Reading a nanobody interface, mutation by mutation

The surface this nanobody covers is made mostly of loops, with a little strand alongside. It offers a leucine flanked by small polar residues, a nearby lysine and arginine, and several acidic side chains. It belongs to a T9SS type A sorting domain-containing protein from Lutibacter sp., and the sequence shown may be just one domain. All structures and changes in binding here come from computation, not from experiment.

Target: RNFDKNQNLPLGLKTAQDGLINIKIDSLANIDNNLKLYVKDSLTGETYSLKDNPFEMNLAAGDYNNRFSIVFQPRLKTPDEITLKEGFNVASSTSNQIVLNKTIDTQILGIYVYNTLGQVILVQTNNLEDRTITIPINATTGVYILRINTTNGLVSKKIFIE

Starting nanobody: QVQLVESGGALVQPGGSLRLSCAASGFTLSNATIRWYRQAPGKEREWVAGMIWSNGETSYEDSVKGRFTISRDDARNTVYLQMNSLKPEDTAVYYCNVEKDYDYWGQGTQVTVSS

A model of the two together, with the target as the first chain:
């Protein structure tokens, strides 16, 4: 059974008084020690790691049934925080598939693959919304250039297809 | 096509008011989380305010509490940021962000508070 790191586990929270709240992990069971856990605050979009420190926040009295959740990936970083080049990572590249991970909060407009002669061998303009982007391809083993066109600019990466 | 468009930014005197709009096309704002950010020249983009559409829950950055209010118009598929008692420190480009199936960002609208 595969663990889905894209899961969002809602938290219900009710406070009778204004004050500091504290959320921490008391114990972990049936979970890989390498798994990262975060509290997500939906109103700010921020994520807070729970592995090393509890989450703390001052809250007014009230019900917070839709604001906080447990997630297993940190928030996407803004273009102010990292460069486009830092925000894209090729997780795998084979003759049949390239897998691209996005860690930057930008919209991808198109993905292009070029051979070393500068010829375009693939263009993909659909299915670009996810953090993990699958790029079906038919390519021989060798060096290629992956170009990613985004609303924040262009990035090129040299890749090796196996 | 999916778009978010901010509007309503202007030059205004200290103590004045502005209402910013964030209009969505190509998708609905229902079941979304809406956020306003701002970025002053030479500074990092900062969160200003947020709203959970489904229940209307809101939160504000401390420096804008009591002065700024998020509201919505379901029929126009639009979110507003009412900005009162504006200060020179509020000068920035204001961005609308909507989280639904993925994050949508607008292009920003310039607010300048100067005498």

Residues are numbered sequentially along each chain, not by an antibody scheme. At the start, the binder's CDR1 and framework residues Y37 and W47 meet the target's S42–G45 stretch, while CDR2 lies against the target's L43, N66 and R67. CDR3 reaches the target's K40, D105 and E129. Every mutation is in the binder, and each design is compared with the working design, the best so far, which is initially the starting sequence.

Following I52V/E57D, predicted binding to the target is reduced. The binder's I52 rests against the target's L43, N66 and R67, and its E57 against L43 and R67. Both mutations keep the chemistry but remove a carbon, and the model can no longer place the binder reliably. Lost reach is a plausible cause, though either mutation could be responsible. Neither is kept.

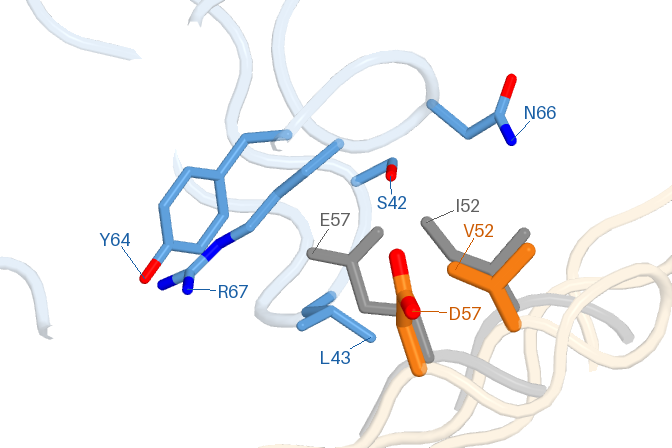
I52V/E57D near the target's L43, N66 and R67, with old side chains in gray, new ones in orange and target residues in blue. Only one of the repeated predictions is pictured each time, with dashes for its possible hydrogen bonds; a bond that most other predictions lack is treated as absent in the text.

Against the target, the T33I/S59L form is predicted to perform far better than the working design. Position 33 in CDR1 still touches the target's S42, and position 59 in CDR2 still touches its L43, although the binder's E57 loses contact with R67. Small hydroxyl-bearing residues have become larger hydrocarbons, which probably bury more nonpolar surface, and leucine is a natural partner for another leucine. The credit cannot be divided, and both mutations enter the working design.

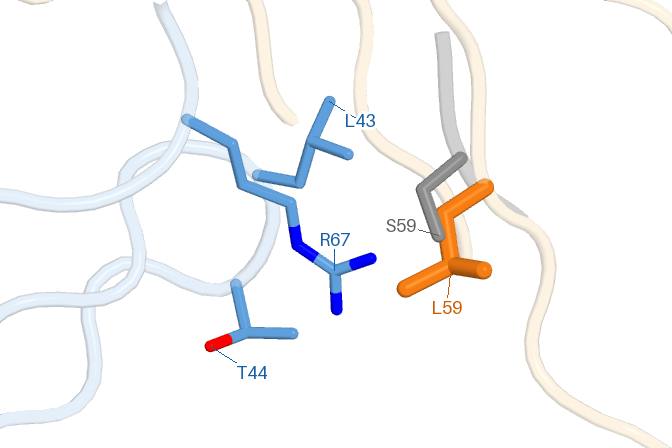
S59L with the target's L43, T44 and R67.

With M51W/L59F, modelled binding drops sharply. In CDR2, M51 only grazes the target's L43, while L59 sits against it. With aromatic rings at both positions, no dependable complex emerges. The extra bulk may crowd the target's leucine or distort CDR2, so the working design keeps M51 and L59.

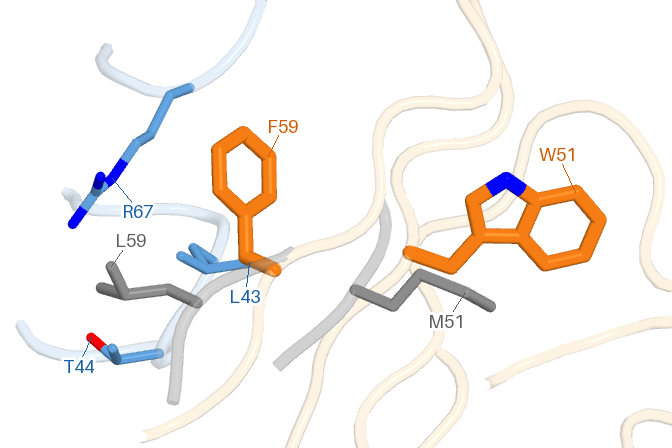
M51W/L59F with the target's L43, T44 and R67.

For R35I, the model expects binding to fall steeply. R35 in CDR1 looks awkward, since its positive charge lies near the target's K40. Yet it also hydrogen-bonds to the backbone of the target's S42 and lies along L43, T44 and G45. Isoleucine removes the like charge but has neither the length nor a side-chain donor for that bond, and the binder's placement becomes uncertain. The arginine's contacts apparently outweigh any repulsion, and it stays.

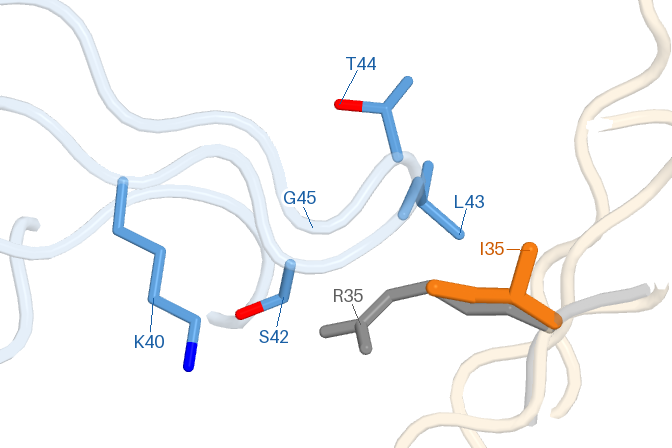
R35I, overlaid on the earlier pose, with the target's K40 and S42–G45.

According to the structural model, L59V/E99D greatly decreases binding to the target. The binder's L59 contacts the target's L43, and E99 in CDR3 forms a salt bridge with the target's K40. Valine is still nonpolar and aspartate still negative, but each is shorter and may fall short of its partner. The model finds no convincing arrangement to tell us which matters more, and both are discarded.

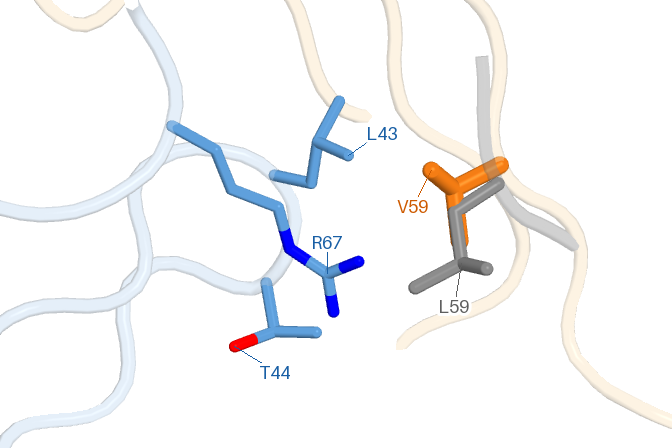
L59V, overlaid on the earlier pose, with the target's L43, T44 and R67.

Given N55D/D103S, the model expects improved binding. N55 in CDR2 scarcely meets the target's N66, whereas aspartate sits against it and forms a hydrogen bond. In CDR3, D103 holds a negative charge near the target's D105, and serine replaces that likely repulsion with a hydrogen bond. Both changes make chemical sense, and they are carried forward together.

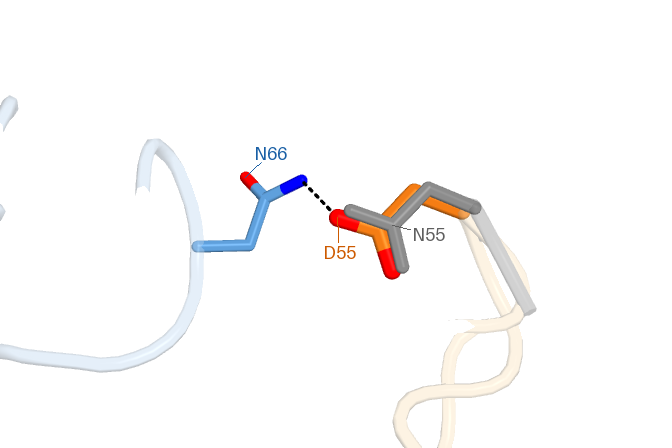
N55D with the target's N66.

Following R35T/S54Q, predicted binding is much reduced. The binder's S54 has only a glancing contact with the target's N66, whereas R35 runs along the target's S42–G45 stretch. Threonine can donate a hydrogen bond but is probably too short to stand in for arginine, and no trustworthy pose results. This echoes R35I, though the glutamine may contribute. The working design is unchanged.

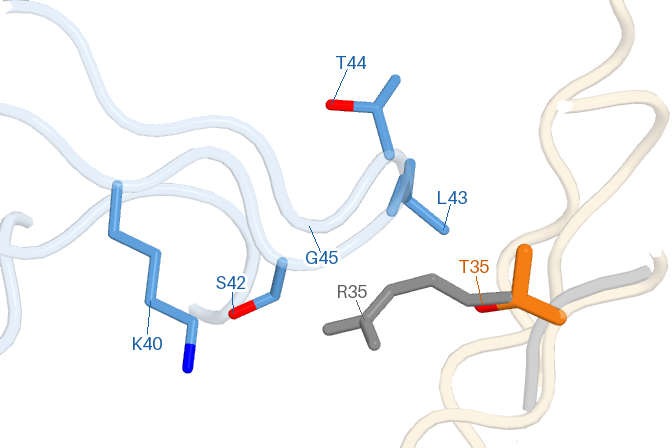
R35T, overlaid on the earlier pose, with the target's K40 and S42–G45.

The D55I/Y102E form is predicted to perform on a par with the working design. The binder's I55 still touches the target's N66 but gives up the hydrogen bond. In CDR3, glutamate keeps the tyrosine's contact with the target's E129 while bringing a like charge close to it. Elsewhere, the binder's Y104 gains contact with the target's Q107, and R35 loses contact with L43. Gains and losses may cancel, or the bond to N66 may count for little. The pair is not adopted.

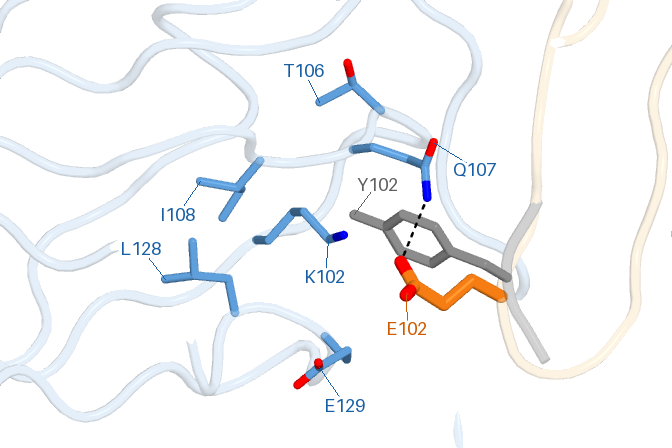
Y102E with the target's Q107, L128 and E129.

With D55T/S103D, modelled binding drops. The binder's T55 touches the target's N66 without a hydrogen bond, and D103 trades the bond to the target's D105 for the original pairing of negative charges. A new contact between framework R45 and the target's T78 does not make up the difference. Since the previous design lost the N66 bond at no net cost, position 103 is the likelier cause, though it is not isolated here. D55 and S103 remain.

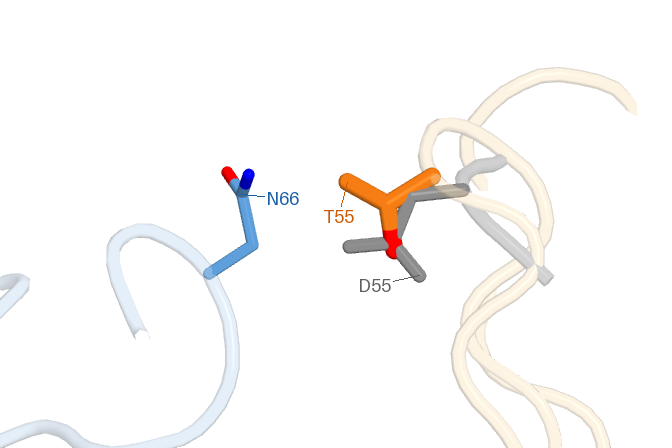
D55T with the target's N66.

For Y102S, the model expects binding to rise. The binder's tyrosine leans on the target's E129, while serine hardly reaches it, and the binder's Y104 now settles against the target's Q107. That contact also appeared in the design carrying Y102E, so removing the ring may let CDR3 seat differently, and serine does so without adding a negative charge beside E129. Giving up one contact can make room for another. Y102S joins the working design.

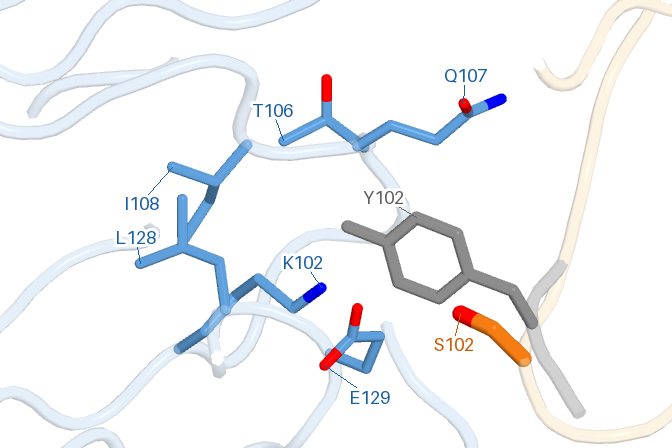
Y102S with the target's Q107, L128 and E129.

According to the structural model, I33N/R35E strongly decreases binding. Asparagine makes the binder's contact with the target's S42 polar again. Glutamate at 35 might be expected to attract the target's K40, but it cannot donate arginine's hydrogen bond to the S42 backbone, and it adds negative charge to a region already served by the binder's E99. These remain inferences, since the model settles on no clear complex. Both mutations are dropped.

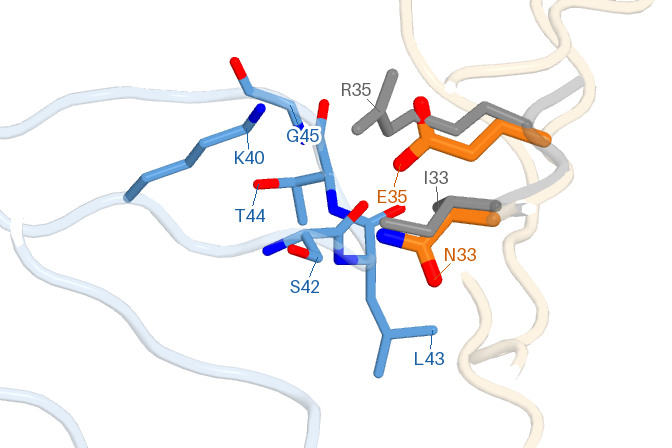
I33N/R35E, overlaid on the earlier pose, with the target's K40 and S42–G45.

Given R35Y/E57D, the model expects greatly diminished binding. Tyrosine is large and can donate a hydrogen bond, but its rigid ring may not follow the target's S42–G45 stretch as arginine does. Aspartate again shortens the binder's E57, which at this stage touches both L43 and R67 of the target. The pose is too uncertain to separate their effects, and neither is kept.

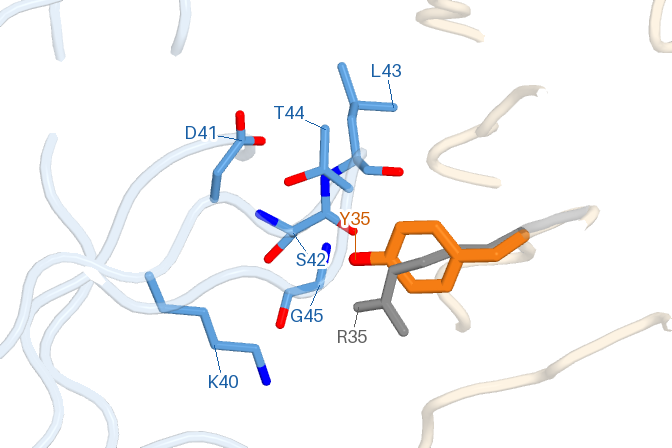
R35Y, overlaid on the earlier pose, with the target's K40–G45 stretch.

Following S103Q, predicted binding is reduced. The binder's serine hydrogen-bonds to the target's D105, but glutamine only brushes it, and the binder's Y104 loses its contact with the target's Q107. Glutamine is also a neutral donor, so this single mutation suggests that size and geometry matter here as well as charge. S103 stays.

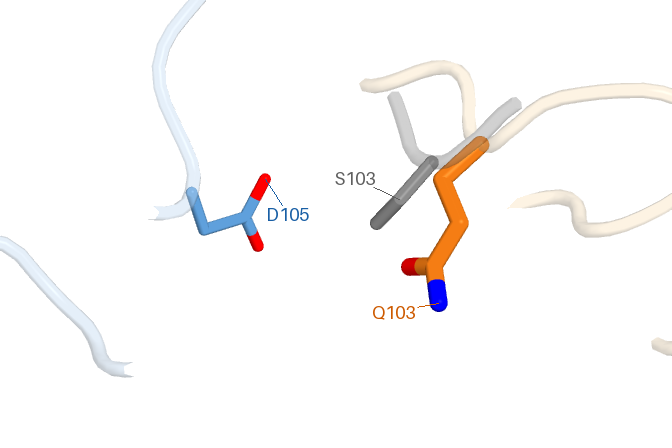
S103Q with the target's D105.

The L59F/S103D form is predicted to perform far worse than the working design. It puts a ring where the binder's leucine meets the target's L43, and an acid where its serine bonds to the target's D105, leaving no credible pose. Each mutation has already appeared in a design with weaker predicted binding, so crowding and repulsion may both contribute. The pair is set aside.

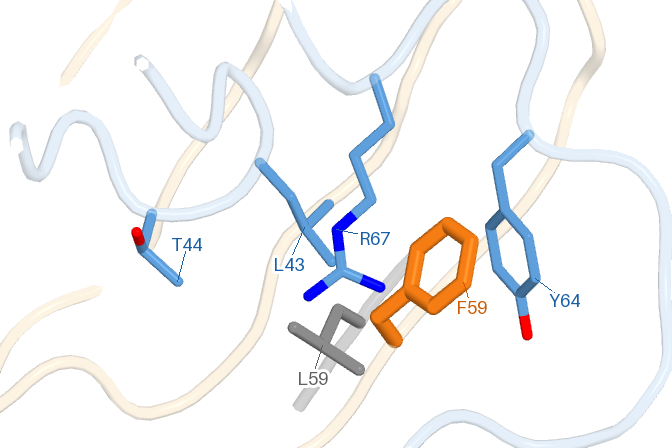
L59F with the target's L43, T44, Y64 and R67.

With I33Y/I52V, modelled binding drops a long way. Tyrosine may be too bulky for the binder's position beside the target's S42, while valine trims the side chain that spans the target's L43, N66 and R67. The model cannot position this binder with confidence, so blame stays unassigned and both isoleucines remain.

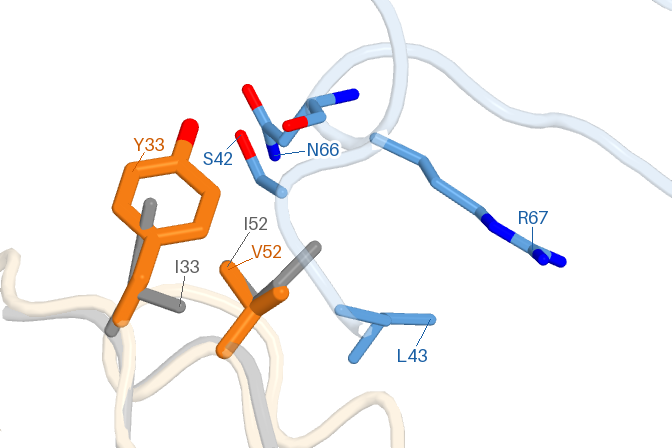
I33Y/I52V, overlaid on the earlier pose, with the target's S42, L43, N66 and R67.

For I52P, the model expects a large fall in binding. Proline offers less reach toward the target's L43, N66 and R67, and it constrains the CDR2 backbone while removing an amide hydrogen. No reliable complex is found. Lost packing or an altered loop could explain this, and the mutation is not retained.

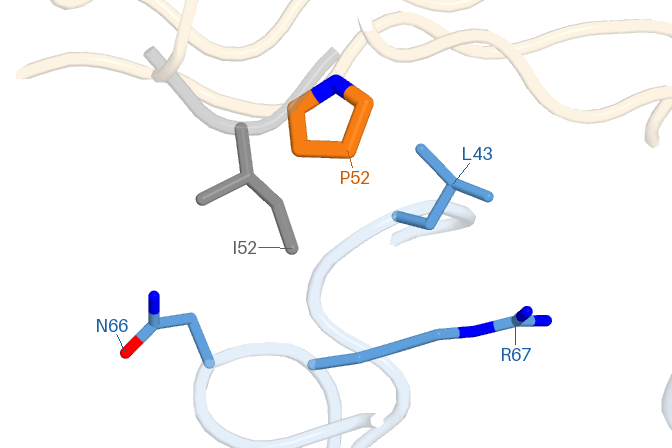
I52P with the target's L43, N66 and R67.

The best design overall carries T33I/N55D/S59L/Y102S/D103S. Its predicted binding is far better than that of the starting nanobody, and the model is confident in its interface.

Final nanobody: QVQLVESGGALVQPGGSLRLSCAASGFTLSNAIIRWYRQAPGKEREWVAGMIWSDGETLYEDSVKGRFTISRDDARNTVYLQMNSLKPEDTAVYYCNVEKDSSYWGQGTQVTVSS

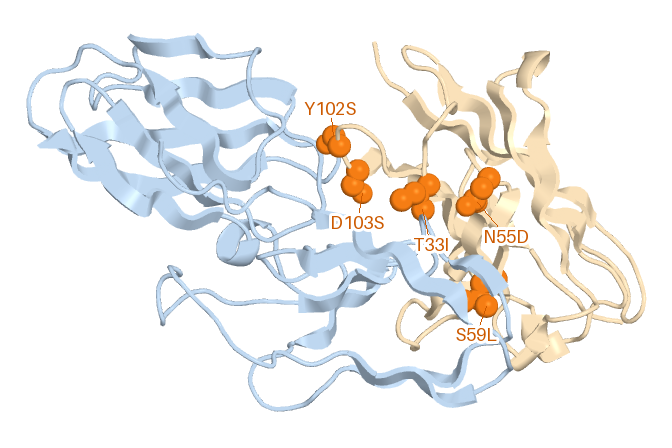
The whole final complex, with the target in pale blue, the binder in pale orange and side chains that differ from the start as orange spheres.

The predictions favor a binder that surrounds the target's L43 and follows the backbone beside it. Medium-sized aliphatic residues suit binder positions 33, 52 and 59, with I33 against S42, and I52 and L59 against L43. Arginine is preferred at 35 despite the target's nearby K40, as every design replacing it fares far worse in the model. The binder's Y37 and W47, never varied, add hydrogen bonds to the target's backbone. Its E57 contacts L43 and R67 and its E99 pairs with K40, and the predictions favor leaving both at full length, although they were shortened only alongside other mutations.

Near the target's acidic residues, the predictions favor small, neutral side chains. The binder's S103 hydrogen-bonds to the target's D105, as does framework W105, and S102 appears to let Y104 rest on the target's Q107. The binder's D55 bonds to the target's N66, but seems more negotiable. On this computed evidence, the things to avoid are replacing R35, shortening the side chains at 52 or 59, introducing aromatic bulk at 33, 51 or 59, and placing an acid or a longer side chain at 103, with the caution that many of these were seen only in pairs.